The target is a MarR family DNA-binding transcriptional regulator: MKRASATSKDLDRVVGECIAVRVRLINRVITGLYDEALRPHGLRVSQGNILVAVAHRGEARPAEVCRLLRIEKSTLSRDVELMKREGWLESEPPSGGRNQTIRVTPEGMKLLRKAQPAWEEAQAEAKRLIGETGVTALSQIAARLGLGRLAD

The starting design was an 82-residue minibinder: DEKEKLLDRIIDLFFRVKGKFNLDQKIYPYFFALMQAVNRNDDDSIEELKERVISELEEAKSKHGDGAEEAVEEIIKLIRKL

The predicted pose of the binder on its target:
């Protein structure tokens, strides 16, 4: 069988040169650091991001959270249902739906406060792994892309 | 720890007051920031944020009269201890 050598080399070039692939792989490595640090709290970084976004606003509609975090509605819906089960979020109406309002609970707020040191430890490790130059470059790229802060 | 119990009590009362007074949504970033500042022992930020949160709570109290005044007074007393 002839492996199309051009096809294999094309794939290597795409992985080596493709910015989207690099960003995706970097994201997996970095979010893994946060997930591991947050694991004792039963919290994934994606859930923490949702908690912060909602807590900072007091309440939010699903569309607002999706815009802020740049995530799909189906992804948000799954995470919100899990977090409601944990007691960290609630919604009105309680059944949810596309017109629901998502609110942080007292337990969700307490979780965010208690998990803060683990989050900061993951942040420090991520900075060490990326390096000072890498952190600076990331910040400059975010600014050029007009990326807002989670709380803004 | 005594600080942890104080913070948990403040959070519980905040959500009780929120449910009764339909607080202005702008209080939430200040309250969230205050909790984070206390967690970090950032004294300058704590003092500034305490005043902003207390101001919003006092405004809510004046709008609703005596009916739910006790819970708002209690949370303000606890926040002043921060």
């Amino acid at each position: 069988m002839k492996r199309a050598s051009a096809t294999s080399k094309d794939l290597d070039r795409v992985v080596g040169e493709c910015i989207a692939v690099r960003v995706r792989l970097i994201n997996r490595v970095i979010t893994g650091l946060y997930d591991e640090a947050l694991r004792p709290h039963g919290l994934r970084v994606s859930q923490g991001n949702i908690l912060v976004a909602v807590a900072h606003r007091g309440e939010a509609r699903p569309a607002e959270v999706c815009r802020l975090l740049r995530i799909e509605k189906s992804t948000l819906s799954r995470d919100v249902e899990l977090m409601k089960r944990e007691g960290w979020l609630e919604s009105e109406p309680p059944s949810g739906g596309r017109n629901q309002t998502i609110r942080v609970t007292p337990e969700g707020m307490k979780l965010l406060r208690k998990a803060q040191p683990a989050w900061e430890e993951a942040q420090a490790e991520a900075k060490r792994l990326i390096g000072e130059t890498g952190v600076t470059a990331l910040s400059q790229i975010a600014a050029r892309l007009g990326l807002g802060r989670l709380a803004d | 720890d005594e600080k942890e119990k104080l913070l948990d009590r403040i959070i519980d009362l905040f959500f009780r007051v929120k449910g009764k007074f339909n607080l202005d949504q702008k209080i939430y970033p200040y309250f969230f920031a205050l909790m984070q500042a206390v967690n970090r022992n950032d004294d300058d930020s704590i003092e500034e944020l305490k005043e902003r949160v207390i101001s919003e709570l006092e405004e809510a109290k004046s709008k609703h009269g005596d009916g739910a005044e006790e819970a708002v007074e209690e949370i303000i007393k606890l926040i002043r201890k921060l």

The site centred on two helical stretches of the target, one around His56 and the other running from Pro106 past Gln116, with a strand bearing Arg103 and Val104 alongside. It offered hydrophobic surface at Val52, Ala55, Met109 and Leu112, and positive charge at Lys110 and Arg113. The binder's first helix lay against the target's Pro106, Lys110 and Arg113, while its second reached from the loop at Gly58 across to Gln116.

All structures and effects described here were computed, and none was measured in an experiment. Each trial was compared with the baseline, the best design up to that point.

## Trial 1: Q36H

Gln36, in the binder's second helix, rested against the target's Gln116. Replacing it with histidine left predicted binding about the same, so the baseline stayed. His36 kept the packing and added hydrogen bonds to Gln116, but such bonds may gain little where water can serve as a partner instead.

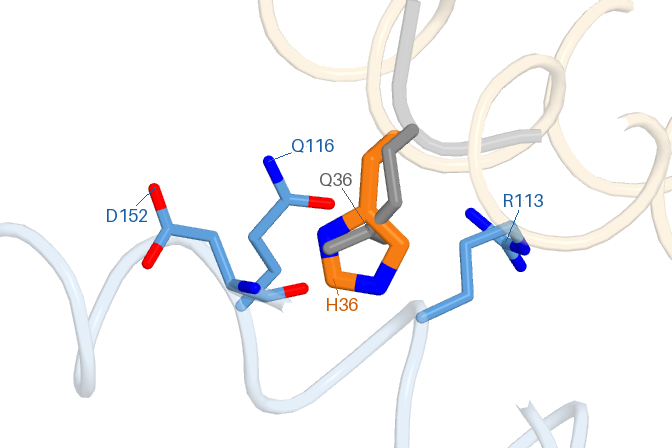
Q36H near target Arg113, Gln116 and Asp152, with the old side chain in gray, the new one in orange and target residues in blue. Here and below, any dashes link polar atoms that lie close in one sampled model; the text goes by what most predictions agree on, which may be fewer bonds.

## Trial 2: F15L

Leucine replaced Phe15 of the binder's first helix, whose ring lay against the target's Val104, Thr105, Pro106 and Met109. The substitution was predicted to weaken binding and was dropped. The variant could not be placed reliably on the target, so its contacts offered no explanation.

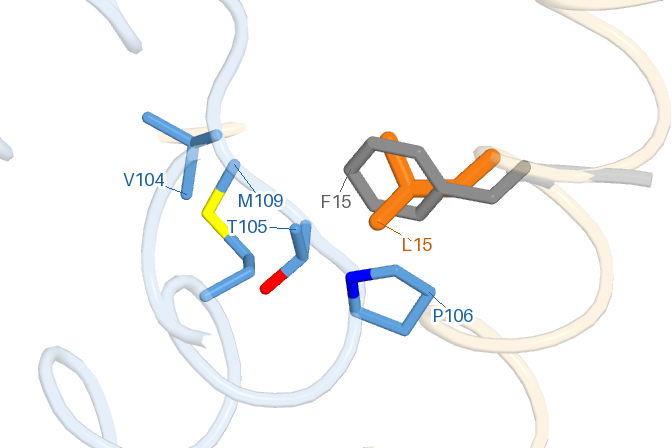
F15L beside target Val104, Thr105, Pro106 and Met109.

## Trial 3: F15L and F32I

F15L returned alongside a substitution at Phe32, a second-helix residue that touched the target's Val52, Ala55, His56, Met109 and Leu112. Predicted binding weakened greatly, and neither change was kept. No dependable binding arrangement emerged. Since the pair fared worse than F15L alone, the shorter, branched isoleucine probably covered the hydrophobic patch poorly.

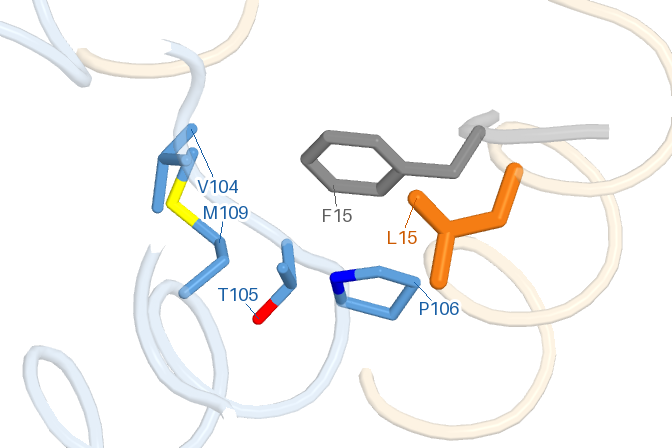
F15L, with the variant laid onto the baseline's pose, near target Val104, Thr105, Pro106 and Met109.

## Trial 4: D12Q

The binder's Asp12, which formed a salt bridge from the first helix to the target's Lys110, became glutamine. This alone was predicted to weaken binding sharply, and aspartate stayed. The variant's position on the target was uncertain, but a neutral amide cannot make a salt bridge, which suggested that the charge mattered.

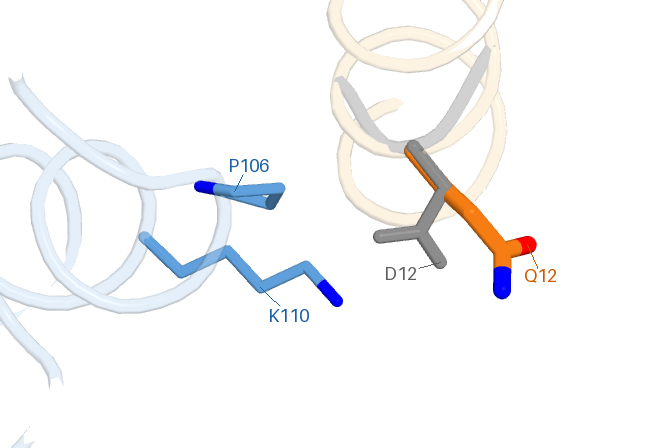
D12Q, overlaid on the baseline's pose, near target Pro106 and Lys110.

## Trial 5: K18R

Arginine took the place of Lys18, a first-helix residue that sat near another positive charge, the target's Arg103. The substitution was predicted to strengthen binding and entered the baseline.

Arg18 formed a salt bridge with the target's Glu90, packed against Arg103 and hydrogen-bonded to the backbone of Val104. Its longer reach and flat guanidinium group probably suited these strand residues better than lysine's amine had. The gain came even though the binder's Gln25 lost a hydrogen bond to the backbone of target Arg57.

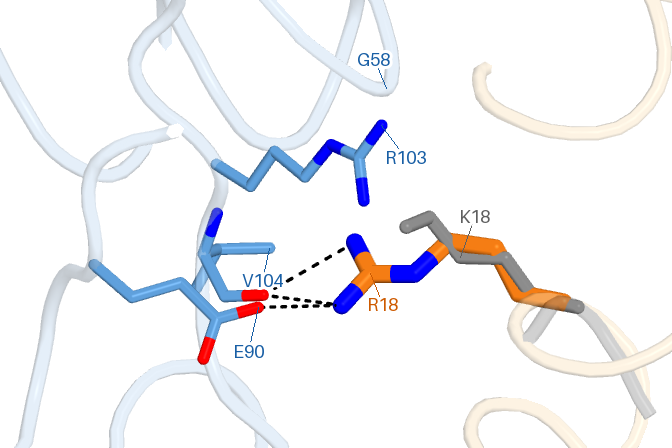
K18R among target Gly58, Glu90, Arg103 and Val104.

## Trial 6: Y28L

Tyr28, in the binder's second helix, lay against the target's Arg57 and Gly58. With leucine there, binding was predicted to weaken considerably, and the baseline held. Leu28 touched the target's Gly58 and Met109 but not Arg57, and the binder's Arg18 stopped packing against target Arg103. A broad aromatic ring seemed a better cover for this junction of helix and loop.

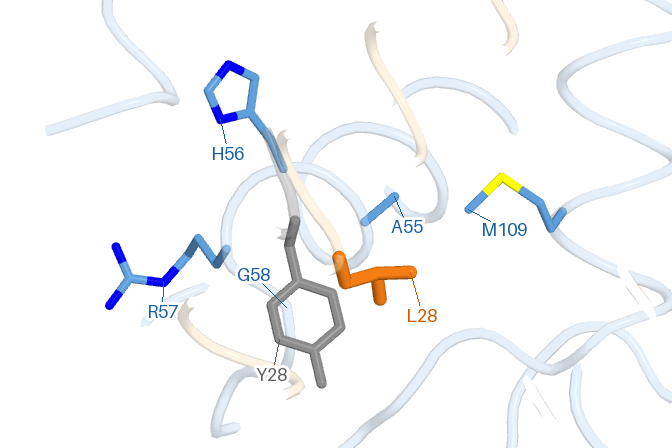
Y28L with target Ala55, His56, Arg57, Gly58 and Met109.

## Trial 7: D12L and F32Y

This trial changed the binder's Asp12, the partner of target Lys110, and its Phe32, now in contact with target Val52, Met109 and Leu112. Together the substitutions were predicted to weaken binding severely, and both were discarded. The modelled complex was too uncertain to read. Losing the charge at position 12 might have sufficed, as D12Q suggested, so tyrosine's share remained unknown.

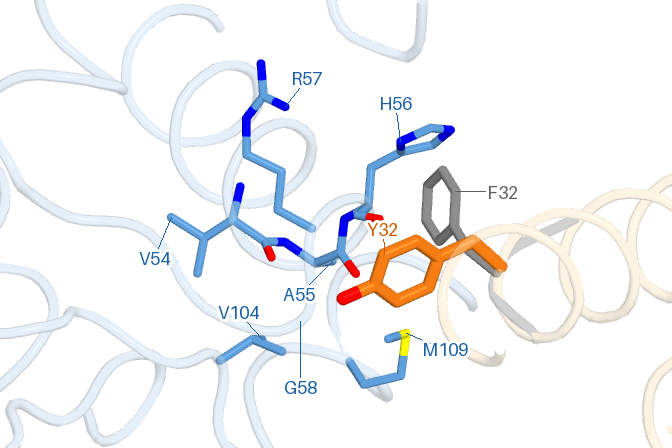
F32Y, superimposed on the baseline's pose, near target Ala55, His56, Arg57 and Met109.

## Trial 8: R18F and Q25K

Phenylalanine replaced the binder's Arg18, which engaged target Glu90, Arg103 and Val104. Lysine replaced its Gln25, which only grazed target Arg57, Gly58 and Glu59. The result was a large predicted weakening, and the pair was set aside.

Lys25 gained a salt bridge with target Glu59, but Phe18 found no lasting contact, and the binder's Asp12 came near the like-charged target Glu107. Losing arginine's interactions plausibly outweighed the new bridge, though neither substitution was tested alone.

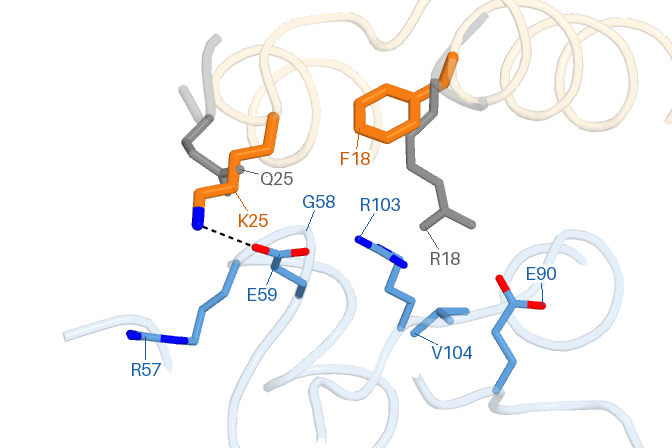
R18F and Q25K with target Arg57, Gly58, Glu59, Glu90, Arg103 and Val104.

## Trial 9: E4D and F15D

Two first-helix residues became aspartate: Glu4, which paired with the target's Arg113, and Phe15, which now touched target Thr105, Pro106 and Met109. Binding was predicted to strengthen, and both substitutions were carried forward.

Asp4 kept the salt bridge. Asp15 touched target Pro106 and sat near the like-charged Glu90, which lost its bridge to the binder's Arg18. Meanwhile, Arg18 gained a hydrogen bond to the backbone of target Gly58, and the binder's Phe31 and Phe32 picked up target Met109 and His56, respectively. A small resettling of the interface may have paid for the charge repulsion, but neither substitution could be credited separately.

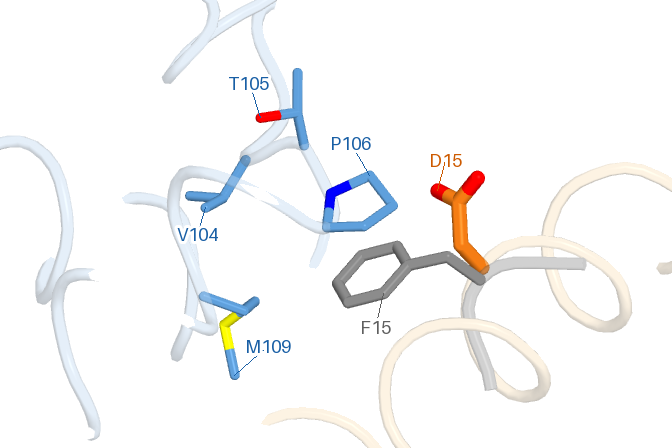
F15D beside target Val104, Thr105, Pro106 and Met109.

## Trial 10: D8W and N39W

Tryptophan went into both binder helices. Asp8 had leaned on target Lys110 and formed a salt bridge with Arg113, while Asn39 had packed against and hydrogen-bonded to target Arg113 and Gln116. Predicted binding became much weaker, and the baseline stood. No trustworthy placement was found, perhaps because two bulky rings crowded Arg113 while removing its small polar partners.

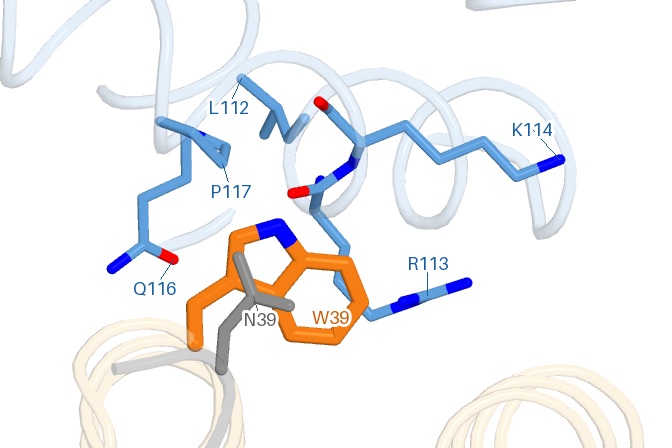
N39W, laid onto the baseline's pose, near target Leu112, Arg113, Lys114, Gln116 and Pro117.

## Trial 11: L7S and Q36E

The binder's Leu7, resting on target Arg113 from the first helix, became serine, and its Gln36, against target Gln116, became glutamate. This pair was predicted to weaken binding markedly and was not kept. The variant had no well-defined position on the target. Serine may have been too small to cover Arg113's hydrocarbon stem, although glutamate could also have contributed.

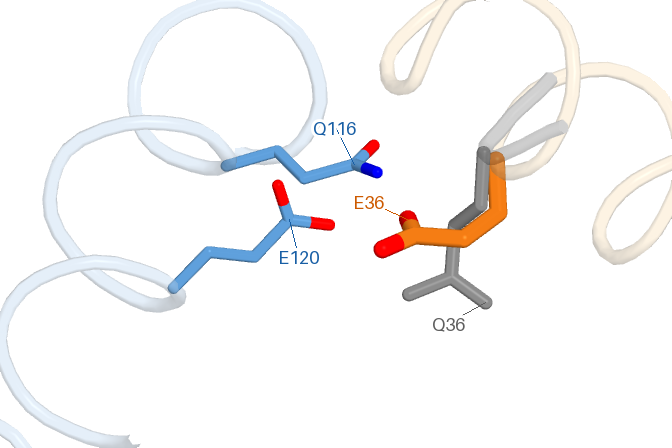
Q36E, overlaid on the baseline's pose, with target Gln116 and Glu120.

## Trial 12: Y28W and F32E

Two of the binder's aromatic residues changed together. Tyr28 had covered target Arg57 and Gly58, and Phe32 had contacted target Val52, Ala55, His56, Met109 and Leu112. A steep weakening was predicted, so both originals stayed.

Trp28 retained tyrosine's partners, whereas Glu32 traded all the packing for a hydrogen bond to target His56. The binder's Gln36 and Asn39 also lost contacts. Placing a charge against the hydrophobic patch was the likelier cause, though it was not isolated.

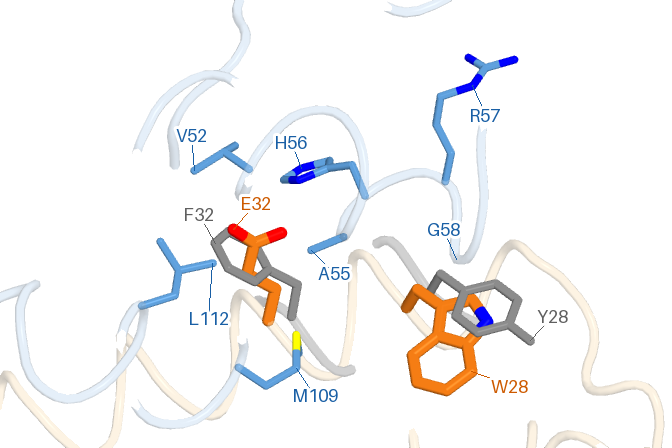
Y28W and F32E with target Val52, Ala55, His56, Arg57, Gly58, Met109 and Leu112.

## Trial 13: I11V and Q36R

Valine replaced Ile11, a first-helix residue nestled among target Pro106, Met109 and Lys110, and arginine replaced Gln36 beside target Gln116. The combination was predicted to weaken binding and was dropped. Both new residues kept the same partners, so the contacts did not explain the loss. Looser packing by valine, or extra positive charge near a basic surface, might have been responsible.

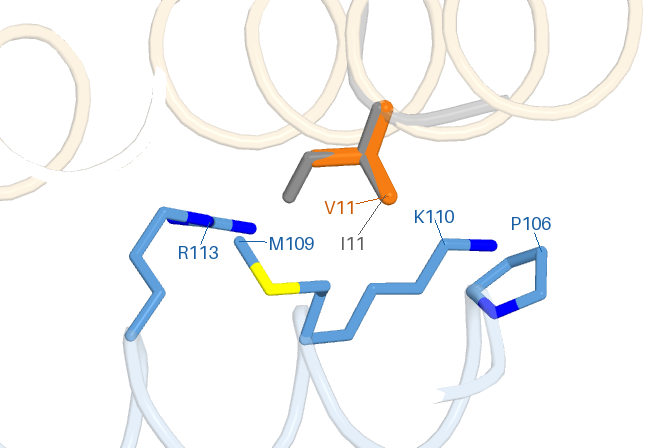
I11V among target Pro106, Met109, Lys110 and Arg113.

## Trial 14: I11M and F32Y

Here the binder's Ile11, against target Pro106, Met109 and Lys110, became methionine, while Phe32 on the hydrophobic patch became tyrosine. Binding was predicted to weaken substantially, leaving the baseline unchanged.

Met11 lost target Pro106, and Tyr32 touched only target Val52 and Ala55. The binder's Asp12 lost its bridge to target Lys110 and its Phe31 left Met109, although its Asp4 gained a bridge to target Lys114. Methionine's different shape, tyrosine's polar hydroxyl, or both probably disturbed the central packing.

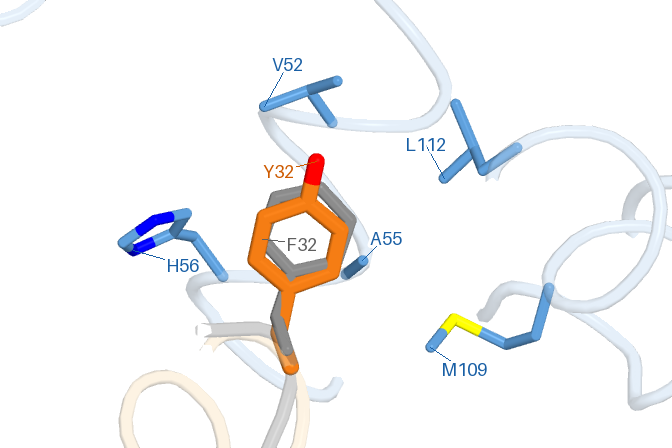
F32Y with target Val52, Ala55, His56, Met109 and Leu112.

## Trial 15: A33G and Q36M

In the binder's second helix, glycine replaced Ala33, which had no persistent target contact. Methionine replaced Gln36, which touched target Gln116 and hydrogen-bonded to it through the binder's backbone. The pair was predicted to strengthen binding and joined the baseline.

Met36 preserved those interactions and also packed against target Arg113, to which the binder's Asn39 gained a hydrogen bond. Gly33 stayed out of steady contact, and the binder's Phe31 and Phe32 gave up some packing. A flexible, nonpolar side chain plausibly suited Arg113's stem, though an indirect effect of glycine could not be excluded.

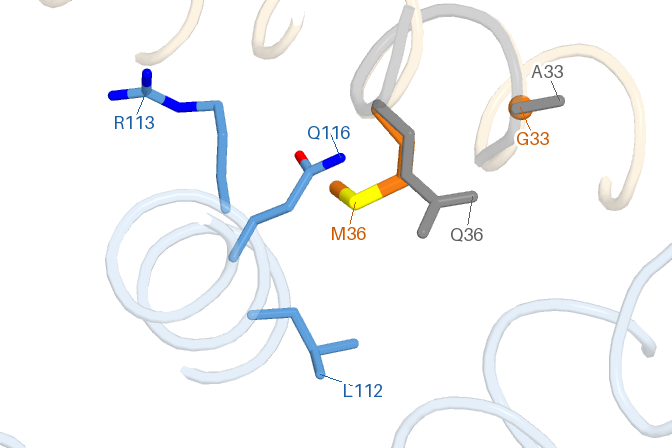
A33G and Q36M near target Leu112, Arg113 and Gln116.

## Trial 16: P29S

Pro29, in the binder's second helix, rested on the target's His56. Substituting serine made no appreciable difference to predicted binding, and proline was retained. Ser29 kept the contact and added backbone and side-chain hydrogen bonds with His56. Elsewhere, the binder's Asp15 paired with target Arg103 and its Phe32 regained target Leu112. The contacts did not reveal why these additions brought no benefit.

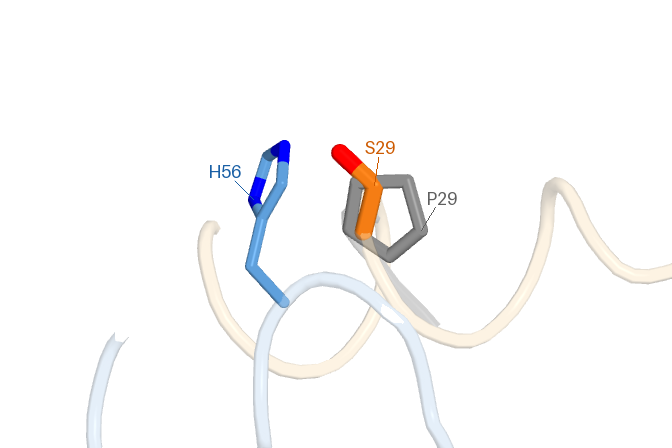
P29S beside target His56.

## The final design and its lessons

The best design came from trial 15 and carried E4D, F15D, K18R, A33G and Q36M: DEKDKLLDRIIDLFDRVRGKFNLDQKIYPYFFGLMMAVNRNDDDSIEELKERVISELEEAKSKHGDGAEEAVEEIIKLIRKL

It was predicted to bind far more strongly than the starting design, with a confidently modelled interface.

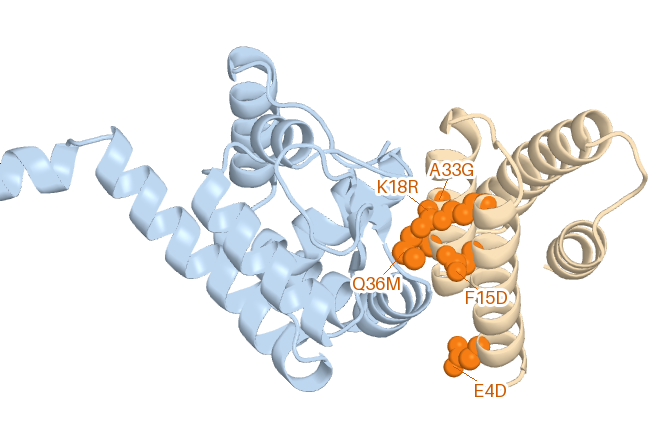
The final complex, with the target in pale blue, the binder in pale orange and side chains that differ from the start as orange spheres.

The predictions favored a nonpolar centre, with the binder's Phe32 on target Val52, Ala55 and Met109, its Ile11 among target Pro106, Met109 and Lys110, and its aromatic Tyr28 over target Arg57 and Gly58. Around this, they favored acidic residues at binder positions 4, 8 and 12 facing target Lys110 and Arg113, and arginine at 18 beside target Arg103. Nonpolar Leu7 and Met36 and the small, hydrogen-bonding Asn39 completed the binder's hold around target Arg113 and Gln116. Single substitutions supported the choices at 12, 18 and 28, while the others rested on paired changes.

The changes to avoid, by these predictions, were neutralizing Asp12, swapping Tyr28 for leucine and probably replacing Phe32 with anything smaller or more polar. Position 15 followed no simple hydrophobic rule, since leucine fared worse while aspartate formed part of an improvement. Extra hydrogen bonds at binder positions 29 and 36 were not enough to strengthen predicted binding.